Interviewer: The target is a MalT-like TPR region domain-containing protein from Bradyrhizobium, possibly just one domain of it. The site is mostly helical, with some loops.

The target sequence is: MADTLAGLAGQLETRVKALRGADDDAALLAAARDAADQIERRCGAQDADAREALMMVQRWTFNAAADCWPGWSVSDKPINPDNLLAARELAERSLRLVRVLELGPLREATGVWMVGAFDLALGRYDDASQLLREAREQYLAASAPGLVLLTDGYIAIARRVGKHAADGDDLDQICARIAAGGFKDGDEWVAQLRTALQVFAREVSS

The starting minibinder, 70 residues in three helices, is: SKSRLLRRARALFFLADVTNAAFGLISDDTIDGLKDVIDFLDNNDEISDDEEDKIDDFLNDAADIIYKYF

Backbone model:
């Protein structure tokens, strides 16, 4: 039925896309993992279609993880740590593919950011801070100053929720810089940071 | 539900901003539409089934555009 790698990738993409927006994170994460496993199992070193199919795997795994990150909005559903671990593994798989396929420093920075974001959700605040600082330096080298400030905001959340000594800019200072920076979308970036703080501060307290 | 839609809209909005910072490839219409969805959800405690369907359709269309880059 799916005799070609491209045909298989198309069928698997349809399956993964059908689960986006569904209210079932575990099903989405499982579908993306299964799709990635099937493609990577089929990719021999010399397959002419392998690069394109692996780029699809890179996108499926990253996007499934991103859809399941709990810091985007407050929810009355409890955070499931098994889903966090599954999503983090997909984010790591995506980052490895960004590097192997040489997709560039901005995609690499964003992949590092996503793994760090899942360490934050898992309460691994030192690991999250280390990865977010790595992403920050890559965004800085890419001349993306809004993303540098946004990433500084997530580092500040990890510091505050992790109850470390204040050794850097406070989240309120970072939000003020974003608001003053003339960024088109700065108000929404501040709202995202405030939301993520609310989500992750609530989980520690519960 | 509203929380599900808002989560998805914010994830797509973040990825669109990252994509535009790098490549300039996501139209202002797509980004502004995501902001409009976020604003609508923030300003309304309840949404109708018709509104939820329209938002789902928009978010699926936006995802098809944005996820090509990630």
């Amino acid at each position: 039925m799916a005799d070609t790698l491209a045909g298989l990738a198309g069928q698997l993409e349809t399956r993964v896309k059908a689960l986006r927006g569904a209210d079932d994170d575990a099903a989405l994460l499982a579908a993306a993992r299964d799709a990635a496993d099937q493609i990577e199992r089929r990719c021999g070193a010399q397959d002419a279609d392998a690069r394109e199919a692996l780029m699809m795997v890179q996108r499926w795994t990253f996007n499934a993880a991103a859809d399941c990150w709990p810091g985007w909005s407050v929810s009355d559903k409890p955070i499931n740590p098994d889903n966090l671990l599954a999503a983090r593994e997909l984010a790591e798989r995506s980052l490895r593919l960004v590097r192997v396929l040489e997709l560039g420093p901005l995609r690499e920075a964003t992949g590092v950011w996503m793994v760090g974001a899942f360490d934050l959700a898992l309460g691994r605040y030192d690991d999250a801070s280390q990865l977010l600082r790595e992403a920050r330096e890559q965004y800085l080298a890419a001349s993306a100053p809004g993303l540098v400030l946004l990433t500084d905001g997530y580092i500040a959340i990890a510091r505050r929720v992790g109850k470390h000594a204040a050794d850097g800019d406070d989240l309120d200072q970072i939000c003020a810089r974003i608001a003053a920076g003339g960024f088109k979308d700065g108000d929404e970036w501040v709202a995202q940071l405030r939301t993520a703080l609310q989500v992750f501060a609530r989980e520690v307290s519960s | 539900s509203k929380s599900r839609l808002l989560r998805r809209a914010r994830a797509l909005f973040f990825l669109a901003d990252v994509t535009n910072a790098a490549f300039g490839l996501i139209s202002d219409d797509t980004i502004d539409g995501l902001k409009d969805v976020i604003d609508f959800l923030d300003n309304n405690d309840e949404i109708s089934d018709d509104e939820e369907d329209k938002i789902d359709d928009f978010l699926n269309d936006a995802a098809d555009i944005i996820y090509k880059y990630f």

What kind of evidence is there?

Designer: Every structure and outcome here is computed, and none comes from a measurement. Each design is compared with the baseline, the best one so far, and substitutions are always in the binder.

Interviewer: What happens with histidine in place of Ala11, valine in place of Ala21 and phenylalanine in place of Tyr67?

Designer: This design is expected to be a much stronger binder and becomes the baseline. In helix 1, Ala11 touches only target Trp72, while His11 also reaches Ala66 and hydrogen-bonds to Asn63 and Asp67. Val21 settles against target Leu106 and Ala144. In helix 3, Phe67 lacks the hydroxyl that bonded to target Asp67, so histidine may be taking over that partner, though the credit cannot be divided.

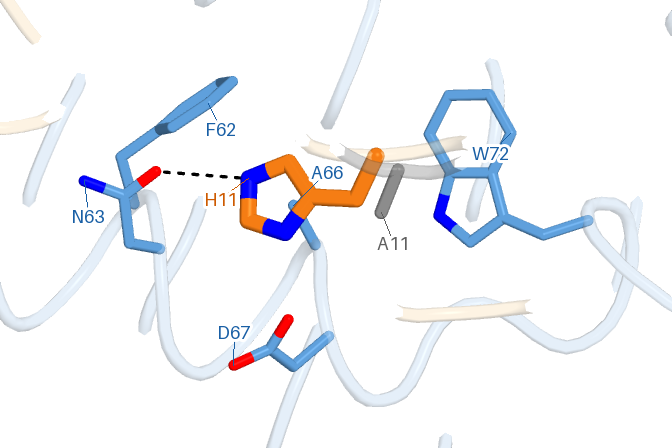
Histidine (orange) in place of Ala11 (gray), with target Phe62, Asn63, Ala66, Asp67 and Trp72 in blue. Dashes in these pictures mark polar contacts in a single prediction; the text goes by what most predictions agree on, which may be fewer bonds.

Interviewer: And alanine in place of Arg4, with tryptophan in place of Ile38?

Designer: The pair is predicted to be strongly deleterious. Alanine cannot keep Arg4's salt bridge to target Asp25 or its hydrogen bonds to the target backbone. Trp38, in helix 2, stays against target Glu188 and reaches Gln192, but binder Arg10 loses its bridge to Glu188, perhaps through crowding.

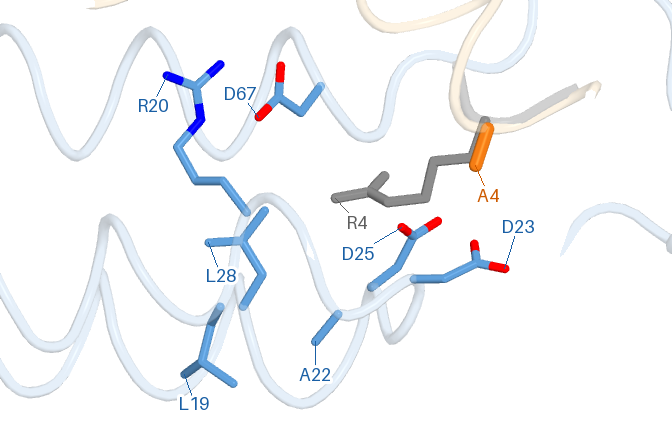
Alanine in place of Arg4, near target Arg20, Asp23 and Asp25.

Interviewer: What about lysine in place of both Arg4 and Arg8?

Designer: That is expected to be a weaker binder. The charges remain, yet Lys4 loses the bridge to target Asp25 and the backbone hydrogen bonds, and Lys8 only grazes target Arg20, where arginine rested. Positive charge alone seems insufficient here.

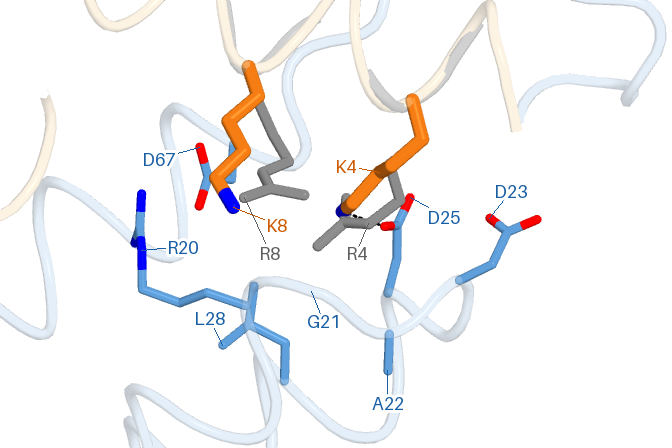
Lysines in place of Arg4 and Arg8, near target Arg20, Asp25 and Asp67.

Interviewer: Tyrosine in place of Arg10, and arginine in place of Phe13?

Designer: The predicted effect is strongly deleterious. Arg10, in helix 1, bridges to target Glu188 and hydrogen-bonds to Thr195 and the Trp72 backbone; tyrosine merely lies against Trp72 and Gln192. Arg13 forms salt bridges with target Asp185 and Glu188, where phenylalanine packed, but these apparently do not compensate.

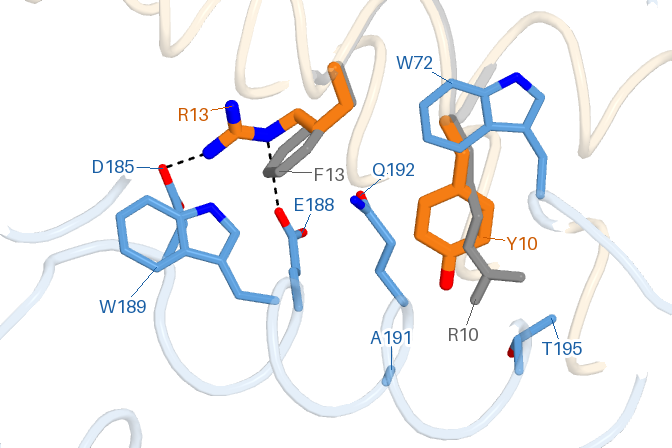
Tyrosine in place of Arg10 and arginine in place of Phe13, near target Trp72, Asp185 and Glu188.

Interviewer: How about alanine in place of Ser3, with glutamine in place of His11?

Designer: A much weaker binder is expected. Ala3 loses serine's hydrogen bond to the backbone of target Val74. Gln11 occupies histidine's spot without its bonds to target Asn63 and Asp67. Either loss could matter.

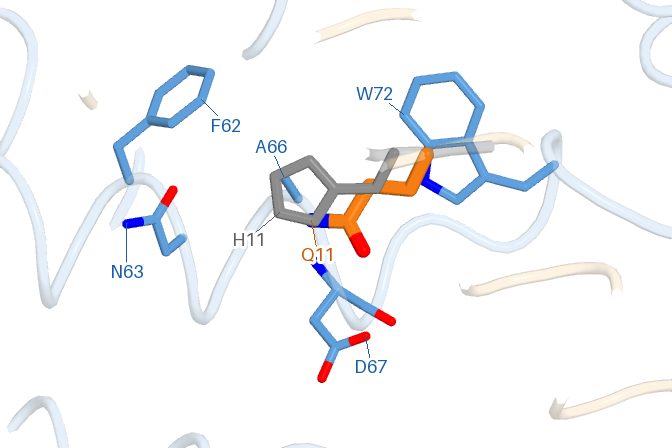
Glutamine in place of His11, near target Asn63, Asp67 and Trp72.

Interviewer: Lysine in place of Arg4, alanine in place of Asp17 and leucine in place of Lys68?

Designer: Together they are predicted to be neutral, so the baseline stays. Lys4 keeps the bridge to target Asp25. Ala17 gives up a hydrogen bond to target Trp189 but removes a negative charge beside Asp185, effects that may cancel. Position 68 hardly reaches the target either way.

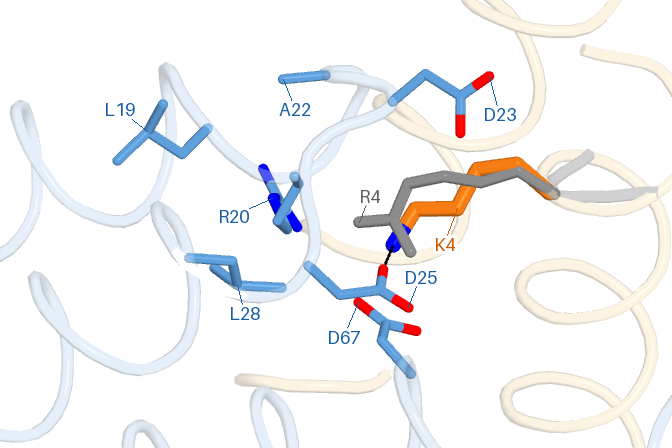
Lysine in place of Arg4, near target Arg20, Asp23 and Asp25.

Interviewer: And lysine in place of Arg4 by itself?

Designer: That is also predicted to be neutral and is not kept. The bridge to target Asp25 survives, and the backbone bonds seem dispensable. The double lysine's setback therefore probably comes from position 8 or from the combination.

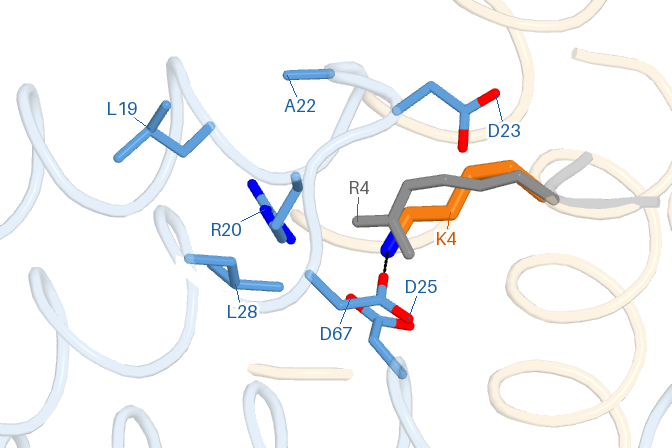
Lysine in place of Arg4, with target Ala22, Asp23 and Asp25.

Interviewer: What of glutamine in place of Ser1, tyrosine in place of Arg10 and tyrosine in place of Phe70?

Designer: This is expected to be a much weaker binder. Gln1 drops a hydrogen bond to target Asp23, while Tyr70, at the chain's end, keeps the packing against target Phe62, Arg107 and Thr110. Tyr10 again forfeits arginine's polar network, making it a likely cause, though it is not isolated.

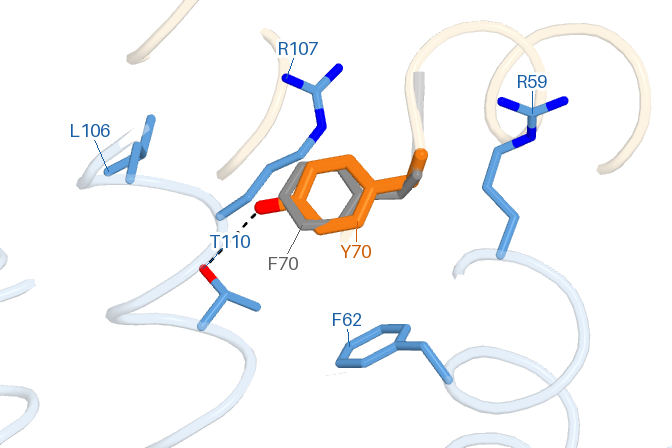
Tyrosine in place of Phe70, near target Phe62, Arg107 and Thr110.

Interviewer: Proline in place of Asp17, with serine in place of Phe70?

Designer: They are predicted to be strongly deleterious. Proline loses the hydrogen bond to target Trp189 and, lacking an amide hydrogen, may distort helix 1. Ser70 bonds to target Arg107 through its backbone, but the ring's packing is gone.

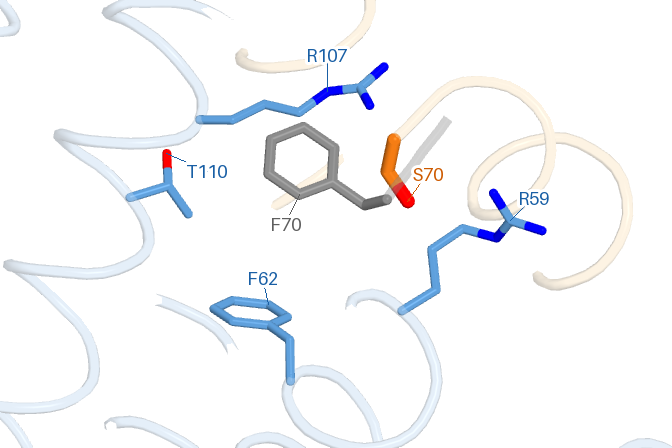
Serine in place of Phe70, near target Phe62, Arg107 and Thr110.

Interviewer: What does lysine in place of Asp17 do?

Designer: It is predicted to be beneficial and joins the baseline. Aspartate sat close to the like charge of target Asp185. Lysine forms a salt bridge there and hydrogen-bonds to the backbone of target Lys184, still touching Trp189 though no longer bonding to it. Turning repulsion into attraction plausibly explains the gain.

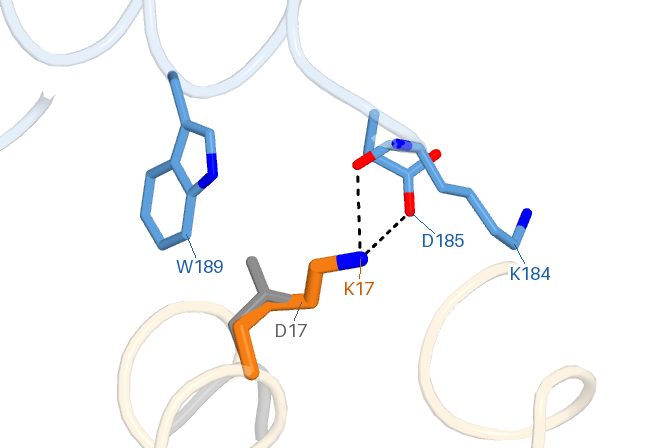
Lysine in place of Asp17, near target Lys184, Asp185 and Trp189.

Interviewer: Valine in place of Phe14, tryptophan in place of Asp32 and isoleucine in place of Phe70?

Designer: The design is expected to be a much weaker binder. It cannot be placed reliably on the target, so its new contacts are unknown. In the baseline, Phe14 nestles among target Trp72, Thr110, Trp113, Leu150 and Trp189, Asp32 pairs with target Lys184, and Phe70 covers target Phe62. Removing both rings and the charge may simply take away too much.

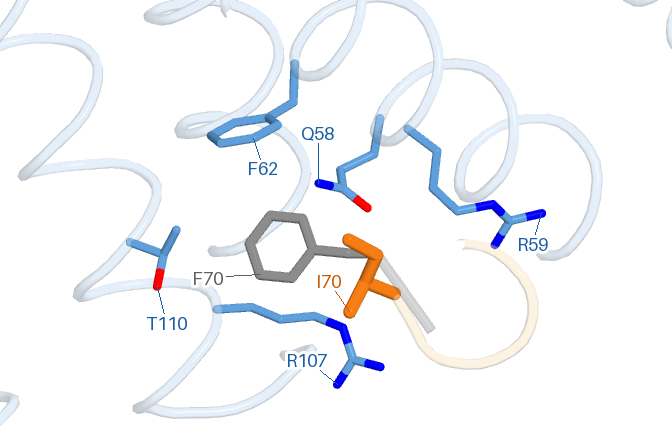
Isoleucine in place of Phe70, overlaid on the baseline's pose, near target Phe62, Arg107 and Thr110.

Interviewer: And isoleucine in place of Phe14, serine in place of Ala63 and tryptophan in place of Phe67?

Designer: That set is predicted to be strongly deleterious. Helix 3 gains contacts, as Ser63 hydrogen-bonds to target Arg20 and Trp67 spreads onto target Val16, Lys17 and Trp60. But Ile14 touches only target Trp72 and Gln192, leaving most of phenylalanine's hydrophobic pocket. That loss may outweigh the additions.

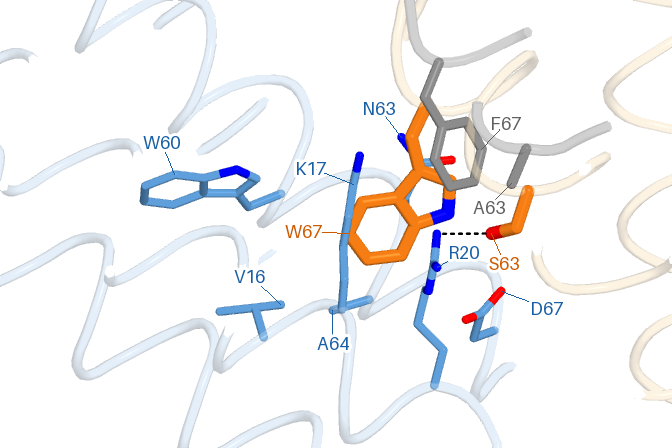
Tryptophan in place of Phe67 and serine in place of Ala63, near target Lys17, Arg20 and Trp60.

Interviewer: Phenylalanine in place of Arg4, serine in place of Leu6 and arginine in place of Phe70?

Designer: Here a much weaker binder is expected. Ser6 gains a hydrogen bond to target Ser73, but binder Ser3 loses its bonds in that loop. Phe4 cannot pair with target Asp25, and Arg70 brings positive charge beside target Arg107. Any of these could contribute.

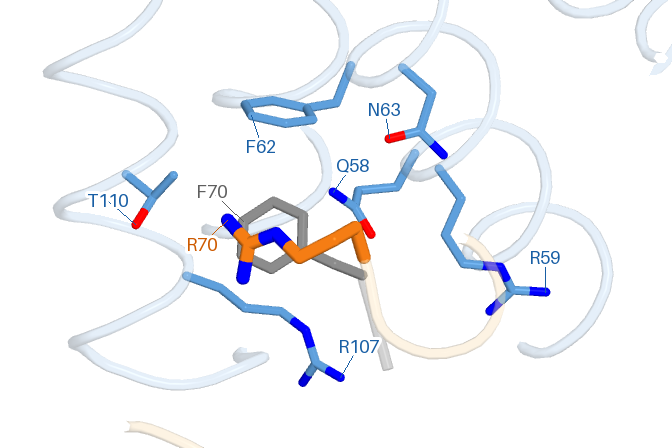
Arginine in place of Phe70, near target Gln58, Phe62 and Arg107.

Interviewer: What about lysine in place of Phe70 alone?

Designer: It is predicted to be deleterious. Lysine leaves the patch formed by target Phe62, Arg107 and Thr110 and touches Met55 instead. A flexible, positive side chain seems poorly suited to a surface offering an aromatic ring and a positive charge of its own.

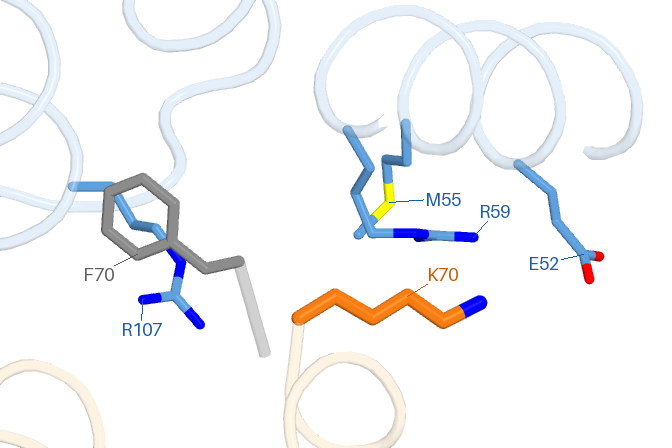
Lysine in place of Phe70, with the old binder overlaid on the new pose, near target Met55, Arg59 and Arg107.

Interviewer: How does lysine in place of Arg4 fare on the present baseline?

Designer: Again the prediction is neutral, and arginine stays. Lysine sheds the backbone hydrogen bonds but holds the salt bridge to target Asp25, suggesting that this is the contact that counts.

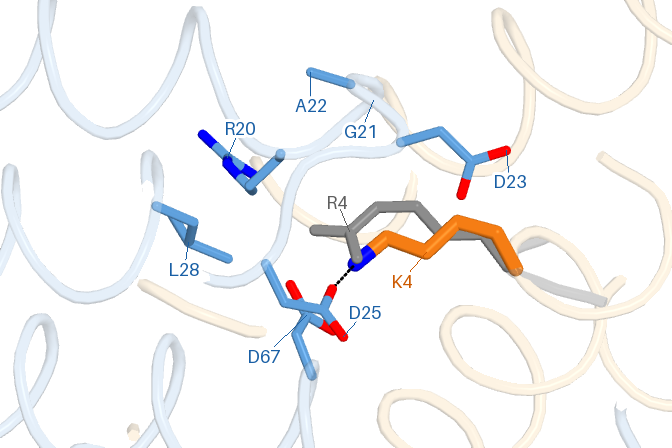
Lysine in place of Arg4, beside target Arg20, Ala22 and Asp25.

Interviewer: Valine in place of Leu15, with histidine in place of Ala22?

Designer: This is expected to be a stronger binder, and both substitutions enter the baseline. Val15 touches target Phe62 as leucine did. His22, in the loop after helix 1, only brushes target Leu106 and Ala142, much as alanine brushed Leu106. The contacts do not explain the gain.

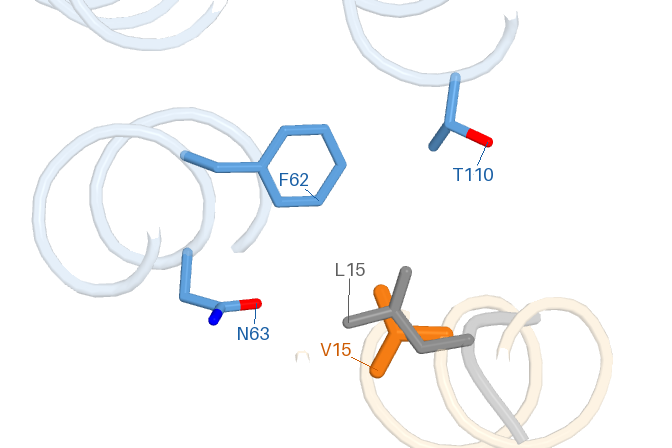
Valine in place of Leu15, near target Phe62, Asn63 and Thr110.

Interviewer: Isoleucine in place of Leu6?

Designer: That is predicted to be neutral, so leucine remains. Both lie against target Ser73, where the difference in branching seems unimportant.

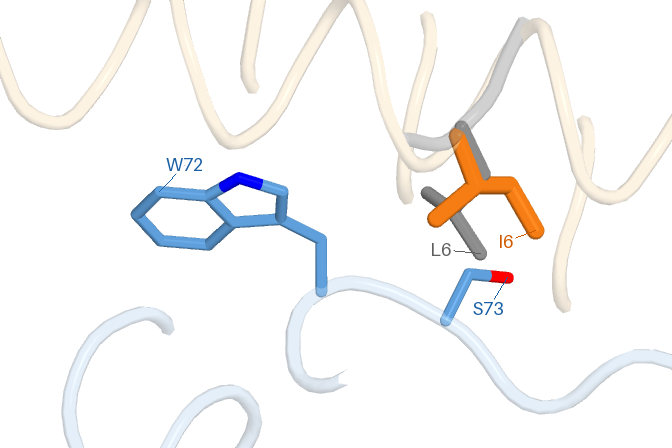
Isoleucine in place of Leu6, near target Trp72 and Ser73.

Interviewer: And glutamine in place of His11 by itself?

Designer: The substitution is predicted to be strongly deleterious. Glutamine still touches target Ala66, Asp67 and Trp72, but the hydrogen bonds to Asn63 and Asp67 vanish. This isolates position 11. Glutamine can also donate and accept hydrogen bonds, so histidine's rigid ring probably supplies the geometry they need.

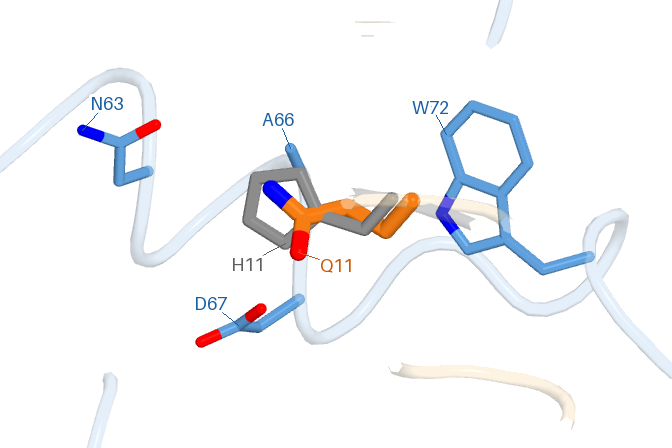
Glutamine in place of His11, with target Asn63, Ala66, Asp67 and Trp72.

Interviewer: Which design comes out best overall?

Designer: The one carrying His11, Val15, Lys17, Val21, His22 and Phe67. It is expected to be a much stronger binder than the start, and its interface is predicted with confidence.

Its sequence is: SKSRLLRRARHLFFVAKVTNVHFGLISDDTIDGLKDVIDFLDNNDEISDDEEDKIDDFLNDAADIIFKYF

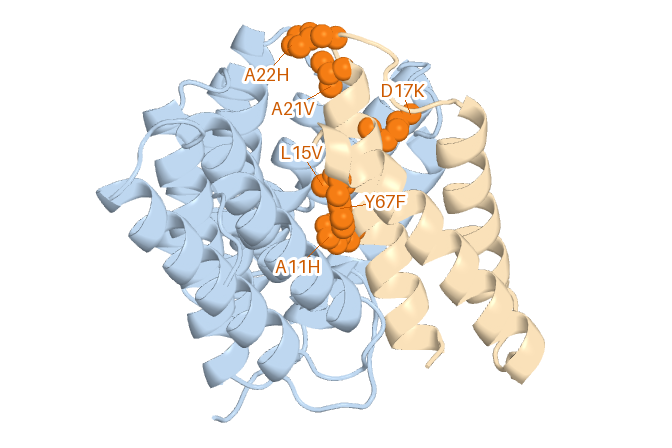
The whole final complex, with the target pale blue, the binder pale orange and side chains that differ from the start as orange spheres.

Interviewer: So what does this target want from a binder?

Designer: The predictions favor an interface carried mainly by helix 1. Single substitutions support histidine at 11, bonding to target Asn63 and Asp67, and lysine at 17, facing target Asp185. At the chain's end, they favor phenylalanine over lysine at 70, against target Phe62 and Arg107. Position 4 accepts arginine or lysine as a partner for target Asp25, and position 6 takes leucine or isoleucine.

Combined substitutions give less certain support to phenylalanine at 14 in the tryptophan-lined pocket, arginine at 10 by target Glu188, and arginine at 8. Val21 and Phe67 are favored only as part of a group, as are Val15 and His22.

The predictions argue against a negative charge at 17, a positive one at 70 and glutamine at 11, and probably against shrinking position 14 or putting proline in helix 1. Extra contacts elsewhere do not appear to make up for losing these central ones.